Scientist: The starting design is an antibody Fv against a Cytophagales protein containing a HicB-like antitoxin domain.

Target: MHEMKSRNYKVHITKQEDGGYMANIPSLQHCFSFGETIEEAIEHVKEALEGVLMVMEEKGLPIPDDNDVIEASITISESSSKNRLSNLVSA

Starting design: VH: EVQLVESGGGLVQPDGSLRLSCAVSGYTIKNSLFQNWIRQAPGKGLEWVASVLNDDYSSYNPSVKGRITISRDDSKNTFYLQMNSLRAEDTAVYYCARTRLGGGALFMAVWGQGTLVTVSS VL: DIQLTQSPSSLSASVGDRVTITCRASQSLSLFVNGGLNWYQQKPGKAPKLLIYAASNLQSGVPSRFSGSGSGTDFTLTISSLQPEDFATYYCQQLNNYSSTFGQGTKVEIK

Co-folded model of the target and the binder:
Amino acid sequence: MHEMKSRNYKVHITKQEDGGYMANIPSLQHCFSFGETIEEAIEHVKEALEGVLMVMEEKGLPIPDDNDVIEASITISESSSKNRLSNLVSA
Amino acid sequence: EVQLVESGGGLVQPDGSLRLSCAVSGYTIKNSLFQNWIRQAPGKGLEWVASVLNDDYSSYNPSVKGRITISRDDSKNTFYLQMNSLRAEDTAVYYCARTRLGGGALFMAVWGQGTLVTVSS
Amino acid sequence: DIQLTQSPSSLSASVGDRVTITCRASQSLSLFVNGGLNWYQQKPGKAPKLLIYAASNLQSGVPSRFSGSGSGTDFTLTISSLQPEDFATYYCQQLNNYSSTFGQGTKVEIK
């Protein structure tokens, strides 16, 4: 019995000028959607993803995924204080 | 209040070039939905020409692909249609239009008044 | 490629008449992300004006005598009681993230 395989994709959400949201999947060309809420944009980008993958399978194209991608964030405070020097030394 | 104003139309010879501009006020095109160009030949219906979302994505009617380029300049709140290798069938009023989202779907909510392009023989 | 066919291409009607215009898509529009069917009114020498978006949603400022319905491939614009200012050409449009198509238009003339 073959183990079921899944593909993971990272979704980027961008707030739009009119207050809505764009969702895109950077690892796939032209895989994006729009929604009035974040949840709606994600729902629509999942539909776009399913369509893109179906076309790629039909054409025999290699299908990328993000299974090995780990995302992290780094927060840097901009300040006029001199805390930056102490952070360099304490590393 | 949202306004779109086309400019740059006029008389051009076959195989010539022309750049149309759409100056936008009342909203910011940066991080907005698609900006669009639509044309209408004299006595004919509406035809979508091109749309631009951002620096990475634009779309074109297959009938004009390769001859026409849509672009935008966020600092001027303006988008453009560069038309090359012009033909008699490109004679039309060219409209620019703003896309909005509602009910999960896209629509062209606000239109400019149009600029006439005439390709003389 | 999605084609839209409007019916009729033209019609003559009197003030007060009920007018129905149909739009048929060559493919189901529900297959396309952020896709929808929109209706526009255009008077001679003027830019198109949005009436209905996403098949059935009335745009702000449009009179309630205009309504839209349909899904999939078959869509209808209805004017319940035609007024003098409604004599114009009407276009359906499909619009999604990748393309747009307009129908050929329906001219509504005074009888």
């Amino acid at each position: 019995m073959h183990e079921m395989k899944s593909r993971n994709y990272k979704v980027h959400i961008t707030k739009q000028e009119d207050g809505g949201y764009m969702a895109n999947i950077p690892s796939l060309q032209h895989c994006f959607s729009f929604g009035e809420t974040i949840e709606e944009a994600i729902e629509h980008v999942k539909e776009a993803l399913e369509g893109v993958l179906m076309v790629m399978e039909e054409k025999g194209l290699p299908i990328p995924d993000d299974n090995d991608v780990i995302e992290a964030s780094i927060t840097i405070s901009e300040s006029s204080s001199k805390n930056r020097l102490s952070n360099l030394v304490s590393a | 209040e949202v306004q779109l104003v086309e400019s740059g139309g006029g008389l051009v010879q076959p195989d010539g070039s022309l750049r149309l501009s759409c100056a936008v006020s009342g909203y910011t095109i940066k991080n907005s939905l698609f900006q669009n160009w639509i044309r209408q030949a004299p006595g004919k219906g509406l035809e979508w020409v091109a749309s631009v979302l951002n620096d990475d994505y634009s779309s074109y009617n297959p009938s004009v692909k390769g001859r026409i380029t849509i672009s935008r300049d966020d600092s001027k709140n303006t988008f453009y249609l560069q038309m090359n290798s012009l033909r008699a069938e490109d004679t039309a009023v060219y409209y620019c239009a703003r896309t909005r989202l509602g009910g999960g779907a896209l629509f062209m909510a606000v239109w400019g008044q149009g600029t006439l392009v005439t390709v003389s023989s | 490629d999605i084609q839209l066919t409007q019916s009729p291409s033209s019609l003559s009607a009197s003030v007060g008449d009920r007018v129905t215009i149909t739009c048929r898509a060559s493919q189901s529009l529900s297959l396309f992300v952020n896709g929808g069917l929109n209706w526009y009114q255009q008077k001679p020498g003027k830019a198109p004006k949005l009436l209905i978006y996403a098949a059935s949603n009335l745009q702000s400022g449009v009179p309630s005598r205009f309504s839209g319905s349909g899904s999939g491939t078959d869509f209808t614009l209805t004017i319940s009681s035609l007024q003098p200012e409604d004599f114009a050409t009407y276009y359906c449009q499909q619009l999604n993230n990748y393309s747009s198509t307009f129908g050929q238009g329906t001219k509504v003339e005074i009888k």

Numbering each chain sequentially, rather than by an antibody scheme, how does it sit?

Colleague: Its loops gather around the target's strand residues F32 and F34. Heavy-chain R98 and R100 form salt bridges with the target's acidic loop, E17 and D18, while the light chain reaches the target's helical H44, E47 and A48. Structures and outcomes here both come from a prediction model, with nothing measured.

Scientist: What happens with heavy-chain K30L and Y57D?

Colleague: The lysine grazes target E17, and the tyrosine rests against target H30 and F32. This mutant scores below the start. The aspartate meets target Q29 and hydrogen-bonds to the target's H30 backbone, while the leucine makes no lasting contact. Losing aromatic packing may be the cost, though neither substitution is isolated.

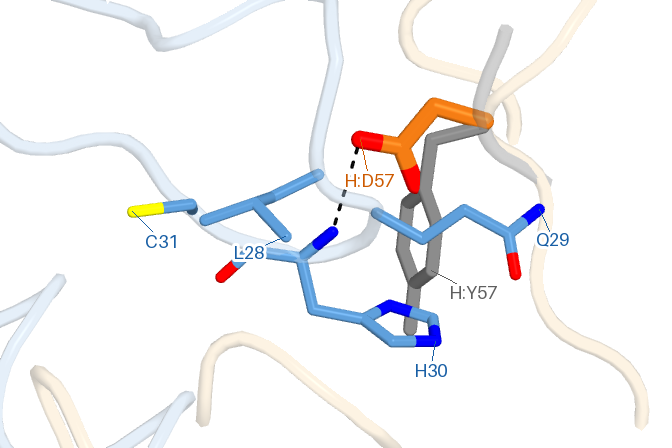
Heavy-chain Y57D near target Q29 and H30, with the old side chain gray, the new orange and target residues blue. Throughout, dashed lines are the polar contacts of just the one model drawn; some don't hold up in repeat predictions, and the text doesn't count them.

Scientist: And heavy-chain K30R, L33R and F34Y with light-chain N34S?

Colleague: The lysine skims target E17. The other three touch target F34, the asparagine also hydrogen-bonding to its backbone and to target H44. The combination scores far below the start, with no reliable placement. Adding charge and polarity at an aromatic patch may be responsible.

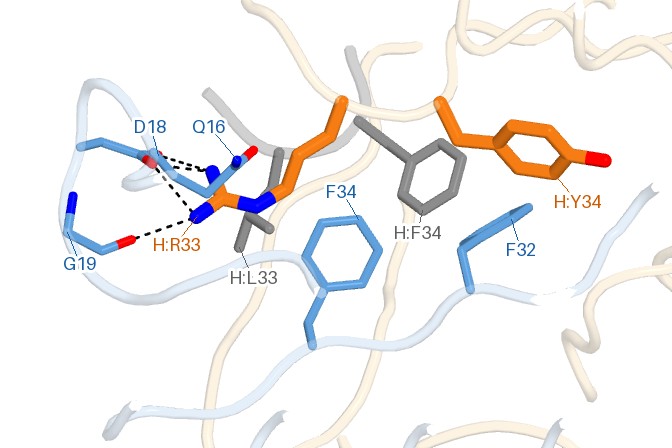
Heavy-chain L33R and F34Y with target D18, F32 and F34.

Scientist: What about heavy-chain L53I alone?

Colleague: This CDR-H2 leucine spans target M22, F32 and F34. Isoleucine scores below it. Contact with target F32 disappears, suggesting that branching nearer the backbone fits less well despite similar hydrophobicity.

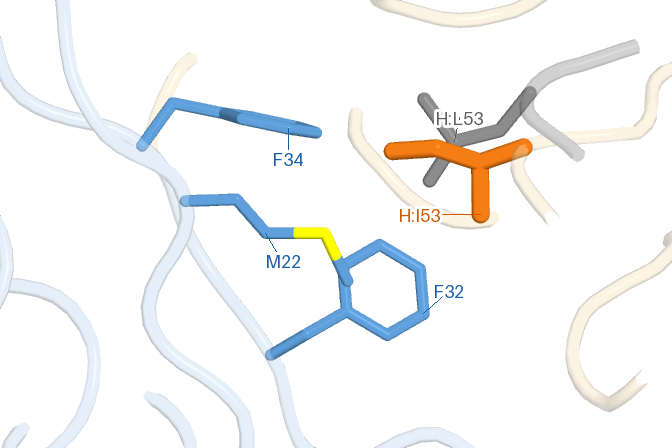
Heavy-chain L53I with target M22, F32 and F34.

Scientist: How do heavy-chain T28S, S32P and G102K fare with light-chain V33P?

Colleague: The threonine touches target E17, the serine brushes target Q16 and E17, and the glycine skims target E36. The valine lies against target S33, E47 and A48. Together the substitutions score below the start. The binder shifts, bringing light-chain P33 against target A48, G51 and V52. Heavy-chain N31 loses its backbone hydrogen bond to target E17, and heavy-chain L33 and F34 leave target F34, losses that probably outweigh the gains.

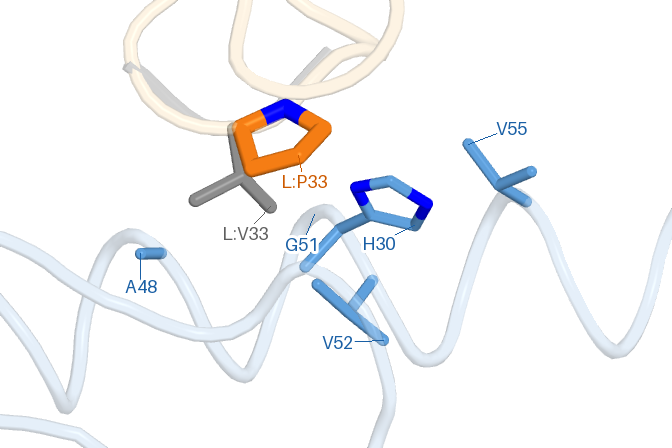
Light-chain V33P with target A48, G51 and V52.

Scientist: What does light-chain N97L do?

Colleague: This CDR-L3 asparagine touches target F32 and F34 and hydrogen-bonds to the former's backbone. The mutant scores about level with the start, which stays the running best. Leucine lies along target F32, S33 and F34, so packing may offset the lost bond.

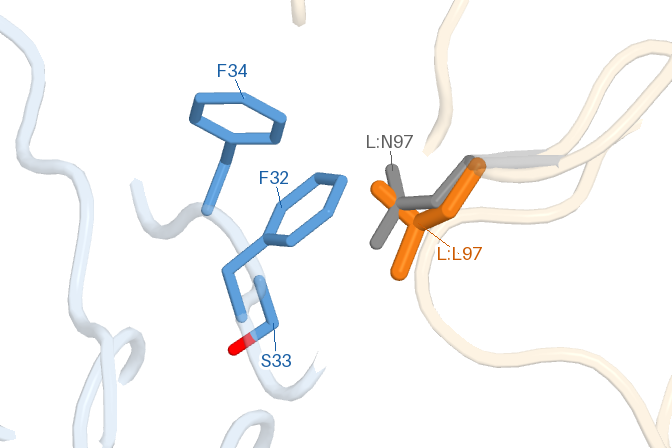
Light-chain N97L with target F32, S33 and F34.

Scientist: And heavy-chain L33F with G104A?

Colleague: The leucine sits against target F34, and the glycine just reaches target E40 and H44. This pair scores far below the start. No dependable arrangement emerges, so crowding by the new ring is only a guess.

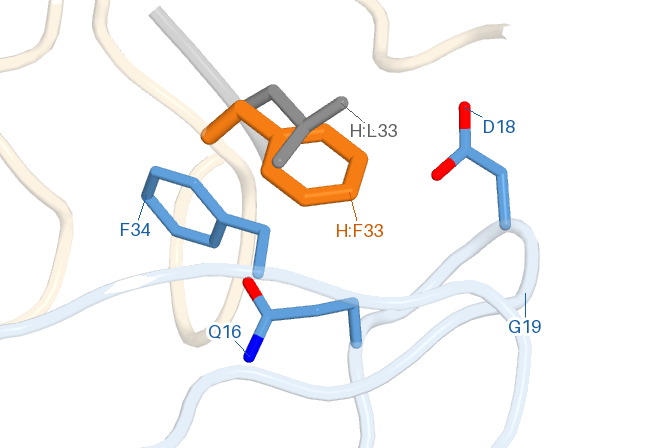
Heavy-chain L33F with target Q16, D18 and F34.

Scientist: What about heavy-chain L33P?

Colleague: It replaces that same CDR-H1 leucine against target F34. The mutant scores above the start and becomes the running best. Proline keeps the contact, and heavy-chain L106 now reaches the same ring. A compact, rigid residue may steady the loop or leave room for its neighbor.

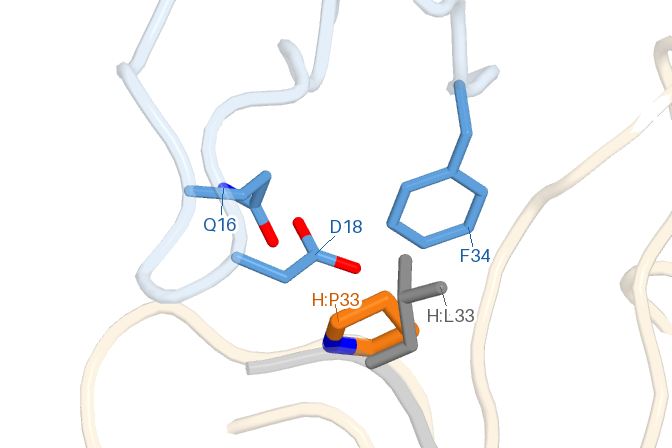
Heavy-chain L33P with target Q16, D18 and F34.

Scientist: On that background, what do heavy-chain Y27K and G104R do?

Colleague: Both old residues make marginal contact, the tyrosine with target E17 and the glycine with target E36, E40 and H44. Scoring above the running best, the pair carries forward. The lysine touches target E17 and forms a salt bridge with target D18. The arginine lies against target H44 and bridges to target E47, although light-chain N34 loses its bond to that histidine. Complementary charge likely helps, but the credit can't be divided.

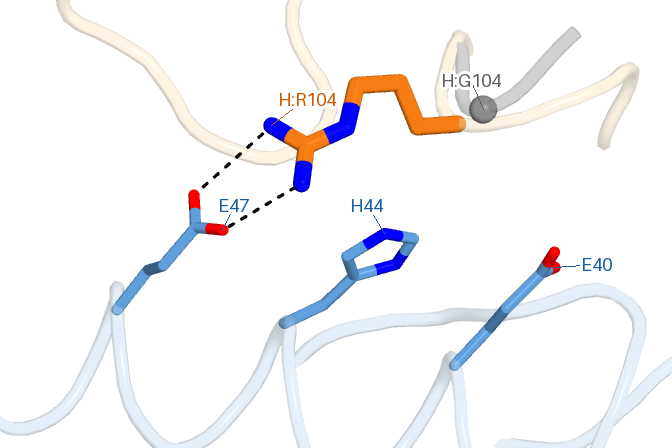
Heavy-chain G104R with target E40, H44 and E47.

Scientist: How about heavy-chain S32Y, L53V and Y57F with light-chain N34T?

Colleague: The serine brushes target Q16 and E17, the leucine and tyrosine share target F32, and the asparagine bonds to the target's F34 backbone. The result scores far below the running best and can't be placed with confidence. Several strand contacts may be disturbed at once.

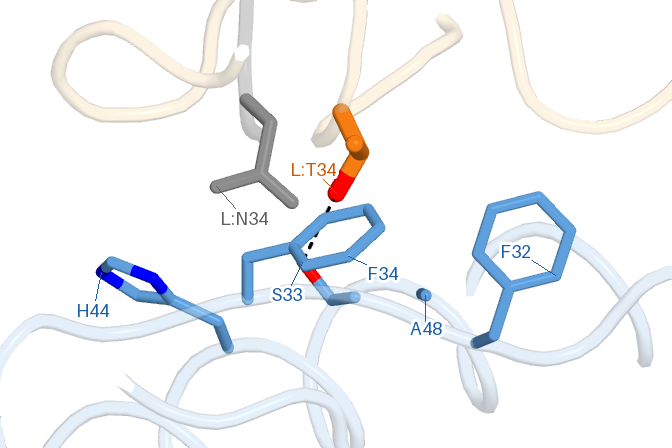
Light-chain N34T with target F32, S33 and F34.

Scientist: And light-chain Y98Q?

Colleague: In the running best, this tyrosine touches target F32 and hydrogen-bonds to the target's H30 backbone. Glutamine scores about the same and isn't kept. It holds no steady contact, so those interactions appear dispensable.

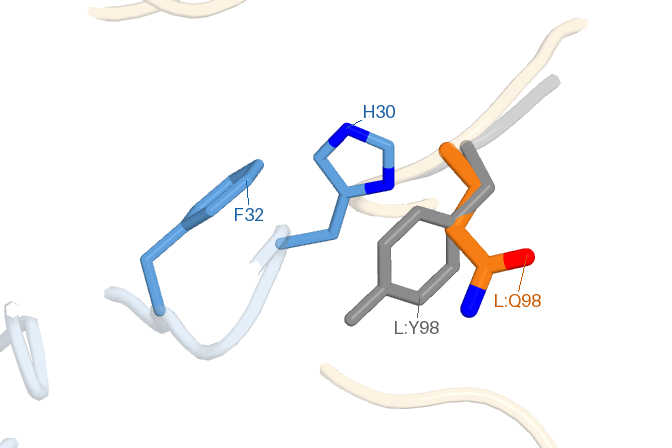
Light-chain Y98Q with target H30 and F32.

Scientist: What comes of heavy-chain D55E, L101T and G102K with light-chain N97S?

Colleague: The aspartate has no stable partner, the leucine covers target F34, G35 and E36, the glycine grazes target E36, and the asparagine bonds to the target's F32 backbone. This mutant scores above the running best and replaces it. The threonine keeps target F34 and adds a hydrogen bond to target Q16. The serine touches target F32, whose backbone now bonds to light-chain N34. The glutamate and lysine gain no contacts. Threonine may suit this partly polar spot, though its effect isn't isolated.

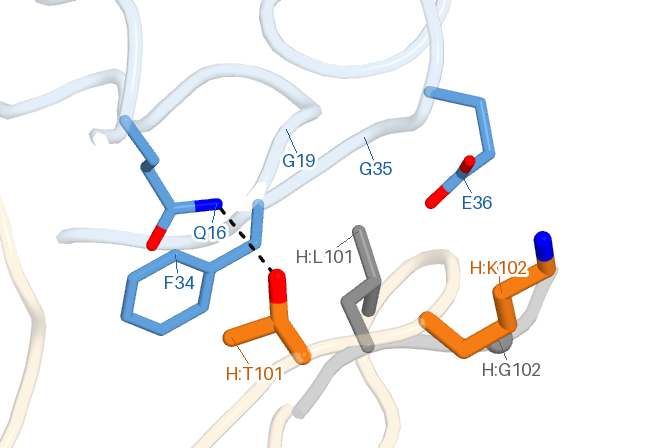
Heavy-chain L101T and G102K with target Q16, F34 and E36.

Scientist: What about heavy-chain F34L, L53A and T101I with light-chain Y98I?

Colleague: The phenylalanine and leucine meet target F32, the threonine bonds to target Q16, and the tyrosine touches target H30. The set scores far below the running best, and its placement is uncertain. Smaller side chains could uncover the aromatic patch, and isoleucine lacks threonine's hydroxyl.

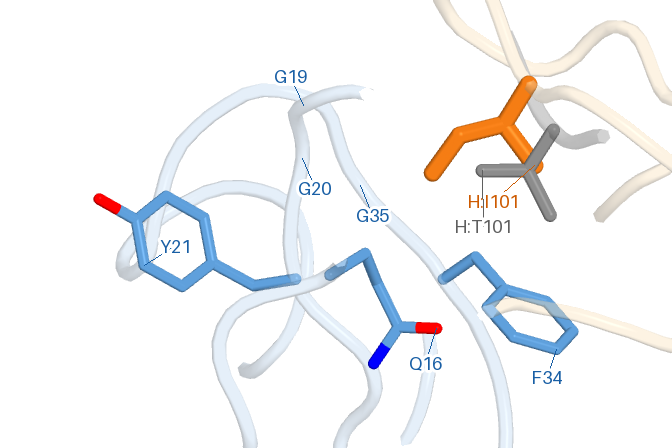
Heavy-chain T101I with target Q16, F34 and G35.

Scientist: And heavy-chain S32T?

Colleague: The serine now lightly touches target E17 and D18. Threonine scores roughly even with it, so the running best stands. It settles against target E17, while heavy-chain T28 trades its backbone hydrogen bond there for packing, perhaps cancelling any gain.

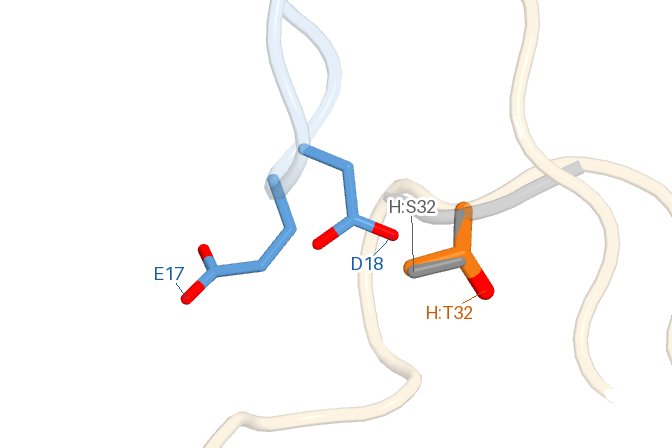
Heavy-chain S32T with target E17 and D18.

Scientist: How does heavy-chain R100D fare?

Colleague: This CDR-H3 arginine leans on target D18 and hydrogen-bonds to its backbone. The mutant scores far below the running best. Aspartate puts negative charge beside target D18, making repulsion the likely cause, and heavy-chain T101 loses its bond to target Q16.

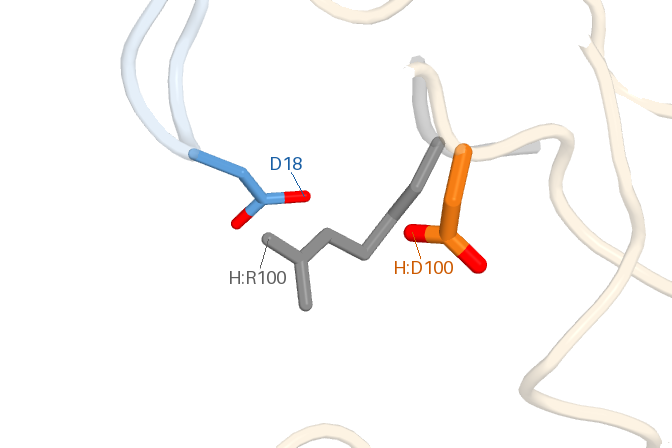
Heavy-chain R100D with target D18.

Scientist: What about heavy-chain G103L?

Colleague: The glycine's backbone hydrogen-bonds to target E36. With leucine, the design scores far below the running best. That bond vanishes, as does the one between heavy-chain T101 and target Q16. Glycine may permit a loop shape that leucine can't easily adopt.

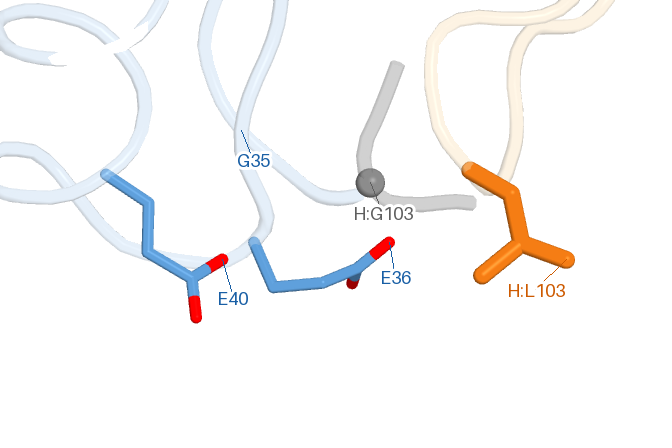
Heavy-chain G103L with target G35, E36 and E40.

Scientist: Which design is best overall?

Colleague: The one carrying heavy-chain Y27K, L33P, D55E, L101T, G102K and G104R with light-chain N97S. It scores far above the start, with a confidently predicted interface.

Final design: VH: EVQLVESGGGLVQPDGSLRLSCAVSGKTIKNSPFQNWIRQAPGKGLEWVASVLNEDYSSYNPSVKGRITISRDDSKNTFYLQMNSLRAEDTAVYYCARTRTKGRALFMAVWGQGTLVTVSS VL: DIQLTQSPSSLSASVGDRVTITCRASQSLSLFVNGGLNWYQQKPGKAPKLLIYAASNLQSGVPSRFSGSGSGTDFTLTISSLQPEDFATYYCQQLNSYSSTFGQGTKVEIK

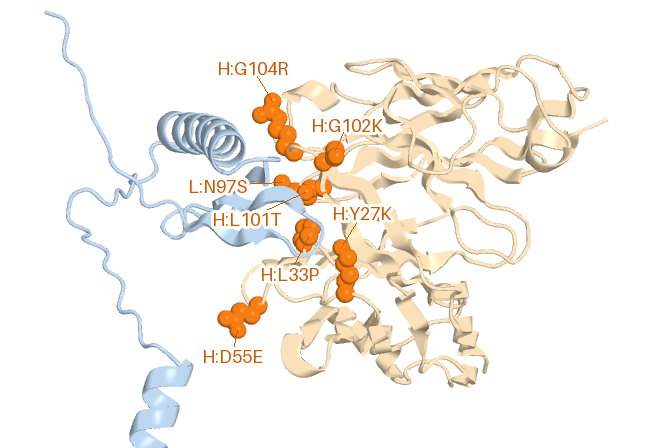
The final complex, target pale blue and binder pale orange, with side chains that differ from the start as orange spheres.

Scientist: So what does this target want from a binder?

Colleague: The predictions favor close-fitting hydrophobic cover for target M22, F32 and F34, supplied by heavy-chain P33, F34, L53, Y57 and L106. Around it they favor positive charge: heavy-chain K27, R98 and R100 near target D18, and heavy-chain R104 near target E47. Hydrogen bonds complete the fit, from light-chain N34 to the target strand, heavy-chain T101 to target Q16, and the heavy-chain T28 and N31 backbones to target E17. Light-chain positions 97 and 98 look more tolerant.

Single substitutions argue against an acid at heavy-chain 100, bulk at heavy-chain 103 and isoleucine at heavy-chain 53. Less certainly, since the evidence comes from combinations, the predictions disfavor enlarging heavy-chain 33 or replacing heavy-chain F34 or light-chain N34.